# Design review: a minibinder for an archaeal HIT domain-containing protein

The target was a HIT domain-containing protein from Archaea.

Target sequence: MVFKKWLRALGKLKYVQGDDRPDVECILCAVKDDDERVKSLKVYQDEICFVSLNLYPYNPGHLMVVPNRHIKSLRKLSKEESIHIFRTIQGLQKLLDKLYSPHGYNIGVNEGKNAGGSIEHLHVHIVPRYGAELGYIDIVGKTRIVVEGLESVLKKINENIDDFLNPDFYTNF

Starting binder sequence: QSPLELERENMARAARLARDFLERDPNLEKAAEYLVEEFGAAEGRKISDDAYMVYIKDPETGDVVVFVLLEKLQ

Folding the sequences together gives this model.
């Protein structure tokens, strides 16, 4: 139940900055190309994929892995793309383990309208999950309060990501 | 004011305001509405019946600088 609700809500994310929509055919292709018309929180890119923080995250450290190619389904990934993207996901979990020590992850894609996908370009969500006891949150009665700064998350990720996503990591797969 | 200084100030204020409200009223929707009202440059979003997000923005740029998750423990 909760996993599906989180994935559906993530699939409805719109790129919003001052209520403007960028005038591009594909927002994620524009992020790949560093197009100035789109707001981007890209933290890593290579020849196969890029990694970005979600602008409207549901949890601290919510990342997306996006193939550089404009494809709409996992079924369209090549063997090389599939292996590389899965390896990238593994590296990101190790990074997020170091930074946030989550109790688990929701990892998946929303393909098609019924799964809540609003951006057709394939993107894999990595959503860290936290238990009732999070070291940087507050608990008031039966309510958890989590406060996170976007610049702080970007800084933490950018300072550490190369230790987890680098040529040696991919070569030793 | 640097983005990190604005962020730190907004984080501290958001945490305090959320705690103060929720100590008196556990209603998540009202807590989210209270935060949006107190910050002005903010947007609230219902995630589920048990979870709300508040996105606190830089009033000059409109960029999100802090996000606050309010979630019922089960």
């Amino acid at each position: 139940m909760v996993f599906k609700k989180w994935l559906r809500a993530l699939g409805k994310l719109k790129y919003v900055q001052g209520d403007d929509r960028p005038d591009v055919e594909c927002i994620l292709c524009a992020v790949k190309d560093d197009d100035e018309r789109v707001k981007s929180l890209k933290v890593y890119q290579d020849e196969i994929c890029f990694v970005s923080l979600n602008l409207y995250p549901y949890n601290p450290g919510h990342l997306m892995v996006v193939p550089n190619r404009h494809i709409k389904s996992l079924r369209k990934l090549s063997k090389e793309e599939s292996i590389h993207i899965f390896r990238t996901i593994q590296g990101l979990q190790k990074l997020l383990d170091k930074l946030y020590s989550p109790h688990g992850y929701n990892i998946g894609v929303n393909e098609g309208k019924n799964a809540g996908g609003s951006i057709e370009h394939l993107h894999v969500h990595i959503v860290p999950r936290y238990g009732a006891e999070l070291g940087y949150i507050d608990i008031v009665g039966k309510t958890r309060i989590v406060v996170e700064g976007l610049e702080s998350v970007l800084k933490k990720i950018n300072e550490n990501i190369d230790d987890f996503l680098n040529p040696d990591f991919y070569t030793n797969f | 004011q640097s983005p990190l200084e604005l962020e730190r100030e907004n984080m501290a204020r958001a945490a305090r305001l959320a705690r103060d409200f929720l100590e008196r009223d556990p209603n998540l929707e009202k807590a989210a509405e209270y935060l949006v009202e107190e910050f002005g440059a903010a947007e609230g979003r219902k995630i589920s019946d048990d979870a709300y997000m508040v996105y606190i923005k830089d009033p000059e740029t409109g960029d999100v600088v802090v996000f606050v998750l309010l979630e019922k423990l089960q």

All structures and binding outcomes described here were computed rather than measured.

1. With R19I, L22W and F67I, predicted affinity fell. In the starting binder's first helix, Arg19 formed a salt bridge with target Asp138, and Leu22 lay against target Val140, Thr143 and Ile145. Phe67, on the third strand, met target Pro57 and Glu148. The variant could not be placed reliably, so the missing charge and the bulky tryptophan were only possible causes. The starting design remained the parent sequence.

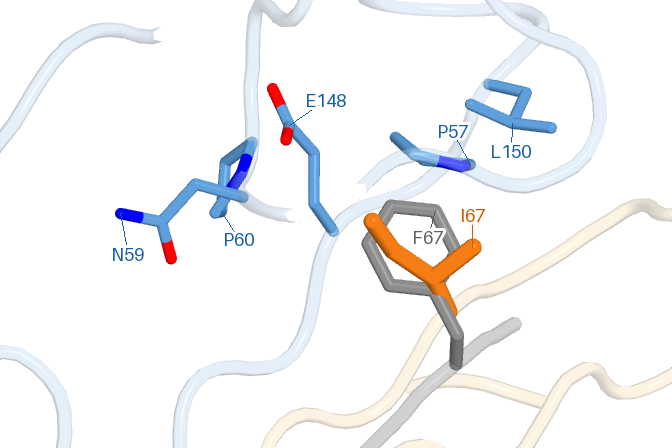
F67I near target Pro57 and Glu148, with the old side chain in gray, the new one in orange and target residues in blue. The close-ups each come from a single predicted structure, whose polar contacts are dashed; some don't hold up in repeat predictions, and the text doesn't count them.

2. E23R, L69V and L70F left predicted affinity about the same. On the binder's third strand, Val69 kept the backbone hydrogen bond to target Val146 but lost leucine's packing there, while Phe70 reached target Thr143 as well as Ile145. The binder shifted, and its helical Arg23 only grazed target Val140. Small gains and losses may have cancelled, and none of the substitutions was kept.

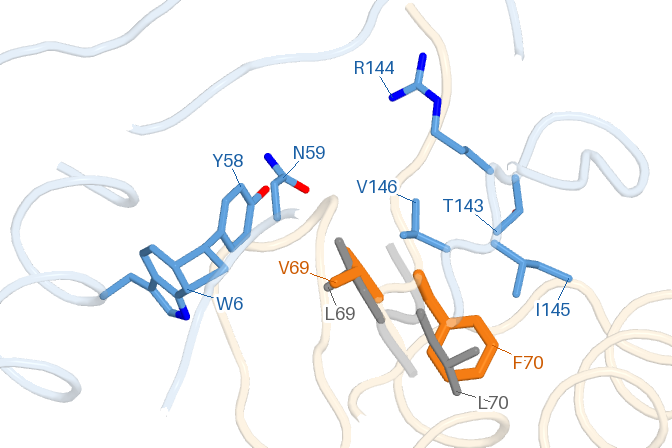
L69V and L70F with target Thr143, Ile145 and Val146.

3. The combination of F67N, L69F and E71Q was computed to be favorable and became the parent sequence. These third-strand positions kept their backbone bonds to target Glu148, Val146 and Arg144 as the pose shifted. Binder Phe69 extended beyond Val146 to target Asn59 and Pro60, suggesting that the ring filled space leucine had left open. Binder Asn67 still touched target Pro57, Gln71 replaced the salt bridge to Arg144 with a hydrogen bond, and Arg45 gained a bond to the backbone of target Tyr56. No single substitution could be credited from this variant.

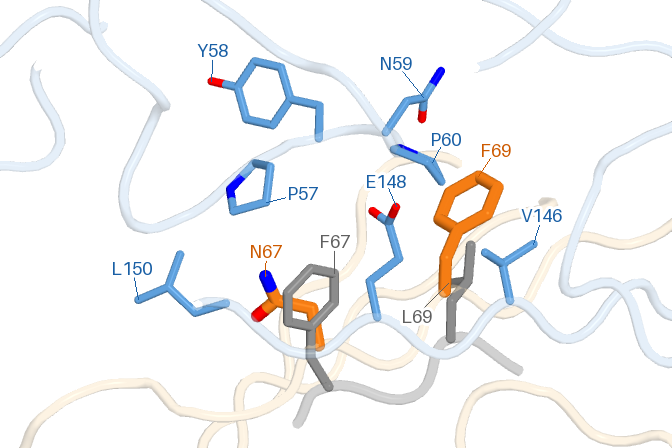
L69F and F67N with target Pro57, Asn59, Pro60 and Val146.

4. L70P alone made predicted affinity fall sharply. Binder Leu70 had rested against target Ile145, between residues that paired with the target's backbone. No reliable binding arrangement emerged for the variant. Proline lacks an amide hydrogen and restricts the backbone, so it probably distorted the third strand. Leucine was retained.

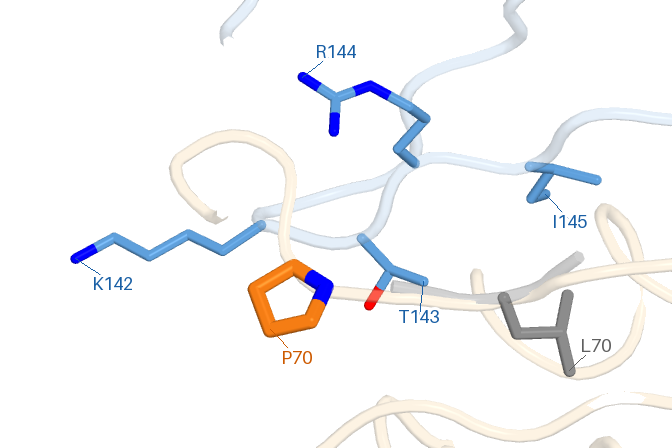
L70P, with the variant laid onto the earlier design's pose, beside target Thr143, Arg144 and Ile145.

5. A variant carrying E37S, I47F and F69I was computed to be unfavorable and was dropped. Binder Ile69 held on to target Val146 but lost the ring's contacts with Asn59 and Pro60, a plausible cost. Phe47, on the binder's first strand, met target Tyr58 as isoleucine had, and position 37 in the second helix made no lasting contact in either form. The pose moved, breaking bonds from binder Arg45 and Tyr55 to the backbone of target Tyr56 and Pro57.

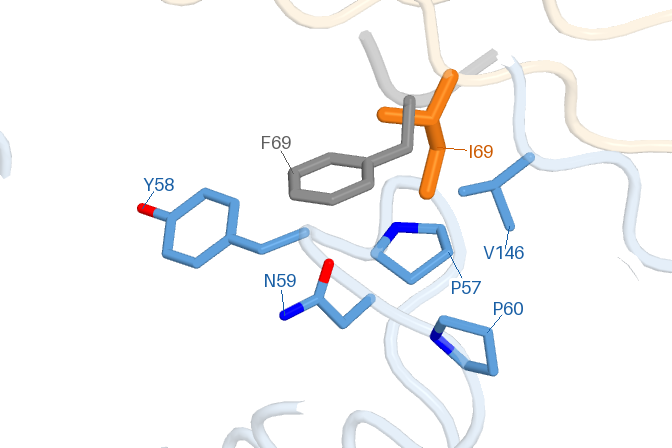
F69I with target Asn59, Pro60 and Val146.

6. When E7R, D58E and L70M were combined, predicted affinity fell, and the parent sequence stood. Glu7, in the binder's first helix, had hydrogen-bonded to the backbone of target Leu150, Glu151 and Ser152, as suits a carboxylate capping the start of a helix. Arginine offered only a salt bridge to Glu151, probably a poor exchange. In the shifted pose, binder Met70 also made little contact with target Ile145, and Arg19 lost target Asp138. Binder position 58 had no steady partner before or after.

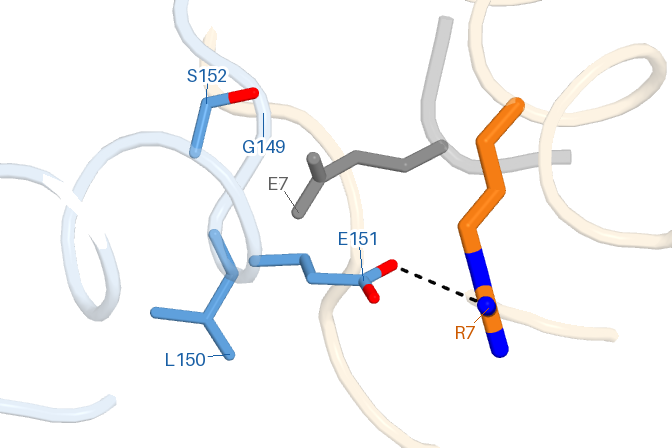
E7R with target Gly149, Leu150, Glu151 and Ser152.

7. N10Y, A12P and K57L together were computed to be roughly neutral and were not carried forward. First-helix positions 10 and 12 had no persistent target contact in either design. On the binder's second strand, Leu57 gave up lysine's packing with target Tyr15 and Tyr56 and its hydrogen bond to Tyr56. Those contacts were either dispensable or offset, perhaps by binder Pro3 reaching target Glu151.

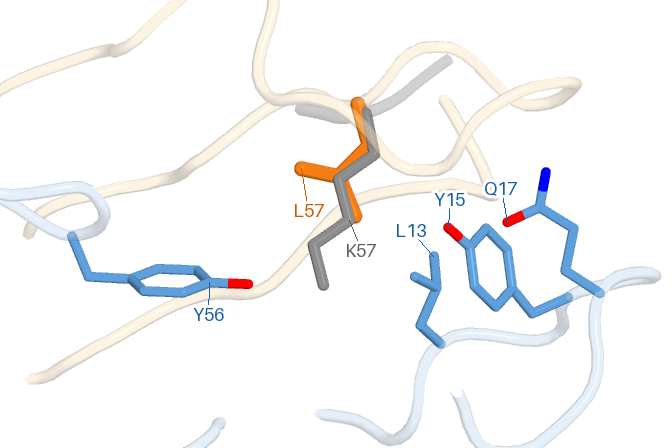
K57L with target Tyr15, Gln17 and Tyr56.

8. With E23A, K46V and I47T, predicted affinity rose sharply, giving a new parent sequence. On the binder's first strand, Thr47 preserved the packing against target Tyr58 and added a hydrogen bond to its backbone. Threonine is branched like isoleucine but carries a hydroxyl, which may explain the fit. The target's N-terminal segment also became engaged: binder Val46 met target Lys4, Glu43 met Trp6 and Arg8, and Gly44 paired with the backbone of Leu7. Binder Ala23 largely withdrew from target Val140. The gain belonged to the substitutions as a group.

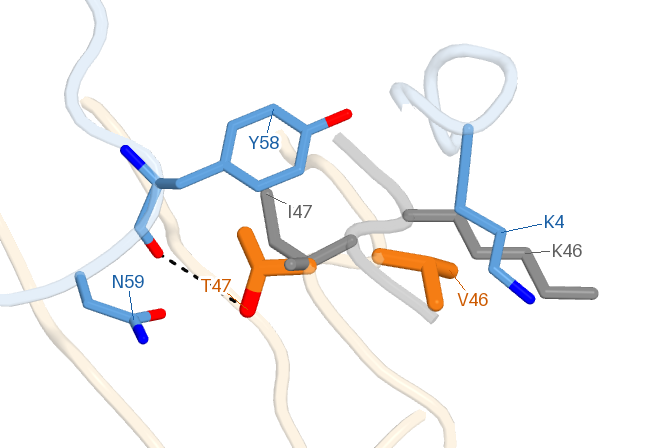
I47T and K46V with target Lys4, Tyr58 and Asn59.

9. R45V, V46W and M53W were computed to be strongly unfavorable and were discarded. Binder Val45 still touched target Trp6 but lost arginine's contact with Tyr58 and its bond to the Tyr56 backbone. Trp53, on the binder's second strand, kept target Pro57 but lost Asn59, while Trp46 met target Lys5 instead of Lys4. The hydrogen bond from binder Thr47 also disappeared, suggesting a loosened hold on this whole target loop.

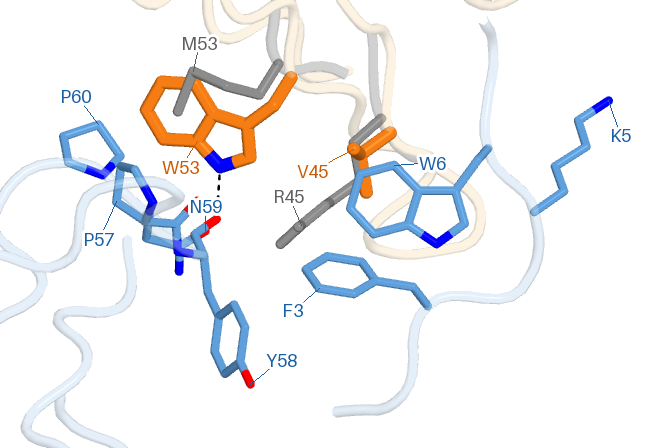
M53W and R45V with target Trp6, Pro57, Tyr58 and Asn59.

10. Combining L28P with the reversions V46K and T47I made predicted affinity fall steeply, so the parent sequence stayed. Binder Ile47 lay against target Tyr58 without the hydrogen bond, and Lys46 lost target Lys4. Pro28, in the binder's second helix, only brushed target Thr143. The pose shifted, and contacts with target Trp6, Leu7 and Arg8 were lost. This variant alone could not show which substitution was responsible.

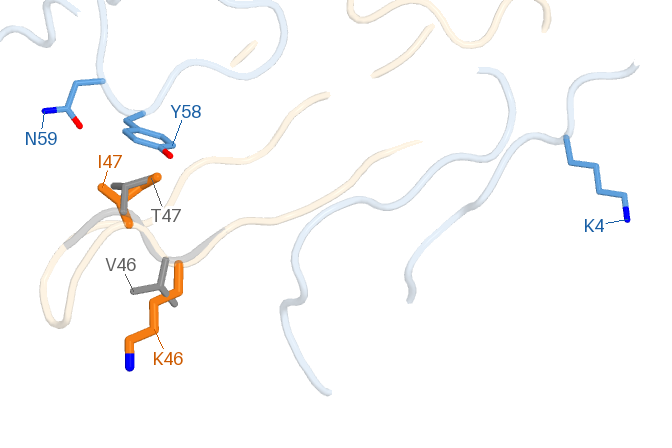
T47I and V46K with target Lys4, Tyr58 and Asn59.

11. After A15G, Y55R and N67Y, predicted affinity was essentially unchanged. Binder Arg55 lost tyrosine's contacts with target Trp6 and Pro57 but hydrogen-bonded to target Tyr56 and the Leu55 backbone. Binder Tyr67 bonded to that backbone too and reached target Leu150, while first-helix position 15 stayed at the fringe of target Val147. The shifted pose seemed to trade one set of contacts for a comparable one, and the variant was not adopted.

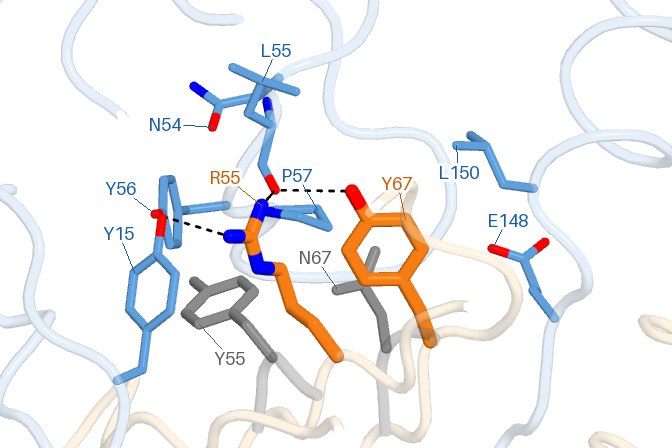
N67Y and Y55R with target Leu55, Tyr56, Pro57 and Leu150.

12. V46K by itself was computed to be about neutral. Lysine made only glancing contact with target Lys4, where valine had packed, and binder Glu43 lost its salt bridge to target Arg8, while binder Pro26 gained target Gly141. Valine stayed in the parent sequence, but position 46 now seemed unlikely to explain the large changes in variants 8 and 10.

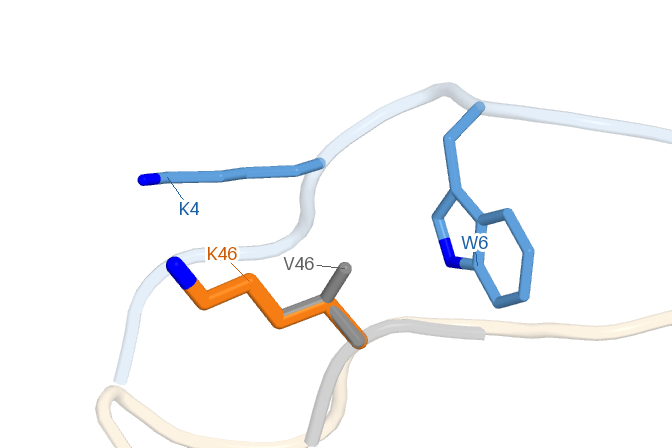
V46K with target Lys4 and Trp6.

13. The single substitution A18E caused a large fall in predicted affinity and was rejected. Ala18, in the binder's first helix, had sat against target Ile145, whereas glutamate found no stable partner. The binder moved, separating its Arg19 and Leu22 from target Val140, and Leu22 from target Thr143. A longer, charged side chain probably could not be buried against this nonpolar surface.

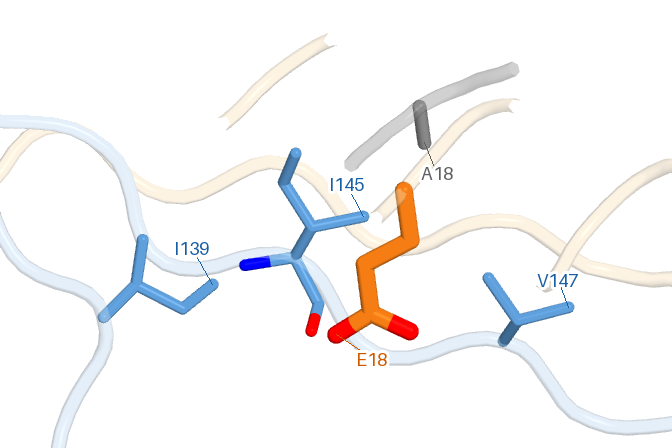
A18E, with the old binder laid onto the new pose, beside target Ile139, Ile145 and Val147.

14. F69I, this time alone, was computed to be strongly unfavorable. In the parent sequence, Phe69 spanned target Asn59, Pro60, Tyr130 and Val146, but isoleucine reached only Pro60 and Val146. The pose shifted, and binder Thr47 lost its bond to target Tyr58. The broad ring appeared to link parts of the target that a shorter, branched side chain could not, and it was retained.

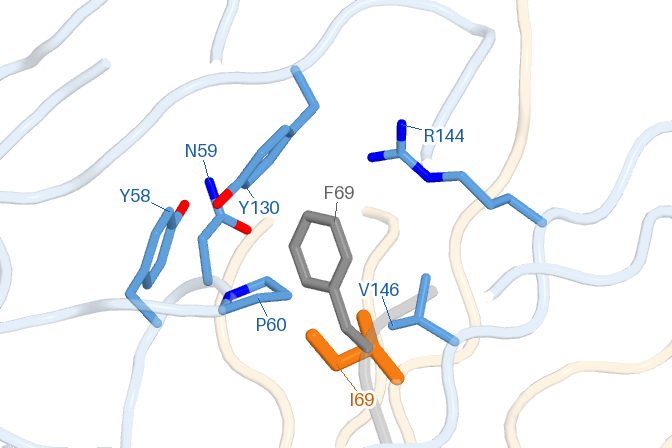
F69I with target Asn59, Pro60, Tyr130 and Val146.

15. With F69S, predicted affinity fell sharply, leaving the parent sequence in place. Binder Ser69 preserved the backbone bond to target Val146 but packed only against Pro60, and binder Met53 moved from target Asn59 to Tyr58. Because the strand pairing survived, the cost most likely came from removing the ring's nonpolar surface.

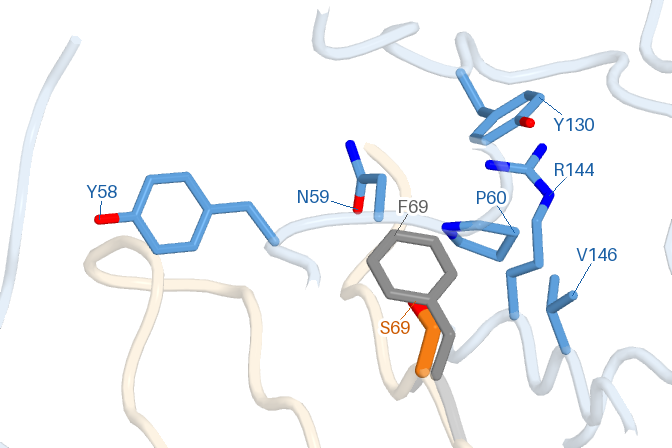
F69S with target Asn59, Pro60, Tyr130 and Val146.

16. T47I, F69L and Q71L were together computed to be highly unfavorable and were set aside. Binder Ile47 lost the bond to target Tyr58, and Leu69 retained only target Val146. Binder Leu71 kept its backbone pairing with target Arg144 but could not make glutamine's side-chain bonds to Arg144 and the Tyr130 backbone. The shifted pose also lost contacts with the target's N-terminal segment. Each substitution removed an interaction, so their shares could not be separated.

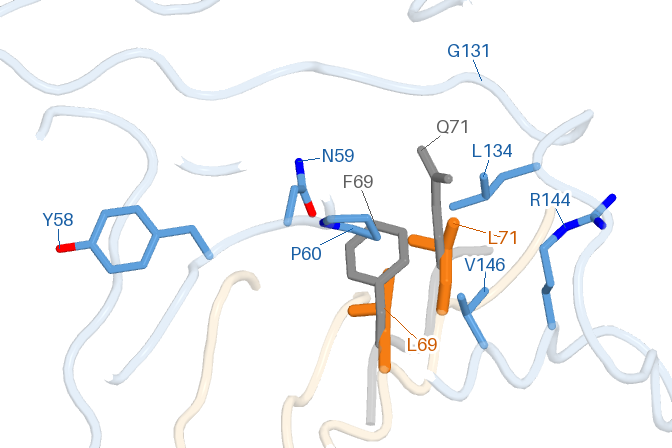
F69L and Q71L with target Asn59, Pro60, Arg144 and Val146.

17. With L28P alone, predicted affinity rose, and the substitution was kept. Binder Pro28 rested against target Thr143, as leucine had. Nearby, binder Pro26 gained target Gly141, and Glu29 gained a salt bridge to target Arg8 and contact with Leu10, while binder Glu33 and Glu43 gave up contacts with target Trp6, Leu7 and Arg8. Proline is often well suited to the start of a helix and may have helped position its neighbors. Taken with variant 12, this pointed to T47I as the likely liability in variant 10, although that substitution was never tested alone.

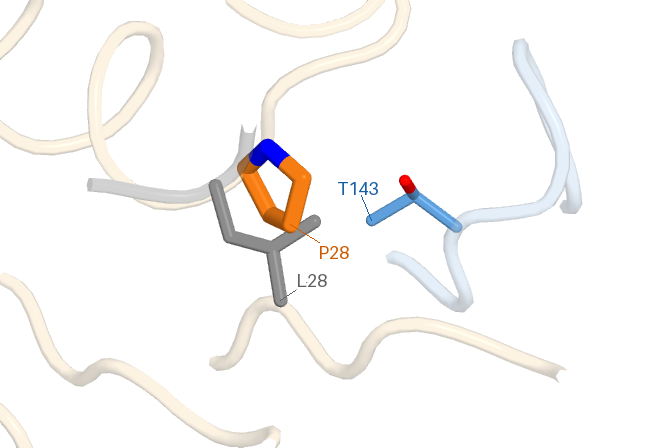
L28P with target Thr143.

Variant 17 was the best design overall. It carried E23A, L28P, K46V, I47T, F67N, L69F and E71Q, its interface was modelled with confidence, and its predicted affinity was far above that of the starting binder.

Final binder sequence: QSPLELERENMARAARLARDFLARDPNPEKAAEYLVEEFGAAEGRVTSDDAYMVYIKDPETGDVVVNVFLQKLQ

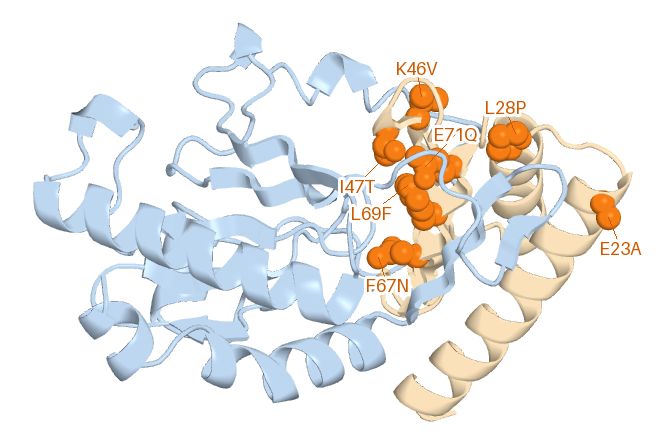
The whole final complex, with the target in pale blue, the binder in pale orange and side chains that differ from the start as orange spheres.

The predictions favored a binder whose third strand paired with the target backbone from Lys142 to Leu150. The clearest side-chain preference was for phenylalanine at binder position 69, spanning target Asn59, Pro60, Tyr130 and Val146. Against target Ile145, they favored small, nonpolar alanine at position 18 and a strand-compatible hydrophobic residue such as leucine at 70. Proline was preferred to leucine at 28.

Less certain evidence, from combined substitutions, favored polar side chains that reached the target's backbone: binder Thr47 at target Tyr58, Gln71 at Tyr130, and Glu7 at the helix beginning with Leu150. It also supported keeping binder Arg19 opposite target Asp138 and Leu22 against Val140, along with binder Arg45 and Met53. Binder position 46 accepted valine or lysine, and positions 55, 57 and 67 appeared adaptable in the combinations tried.

The predictions argued against proline at binder position 70, glutamate at 18 and smaller side chains at 69, and probably against losing the hydroxyl at 47 or reversing the charge at 7.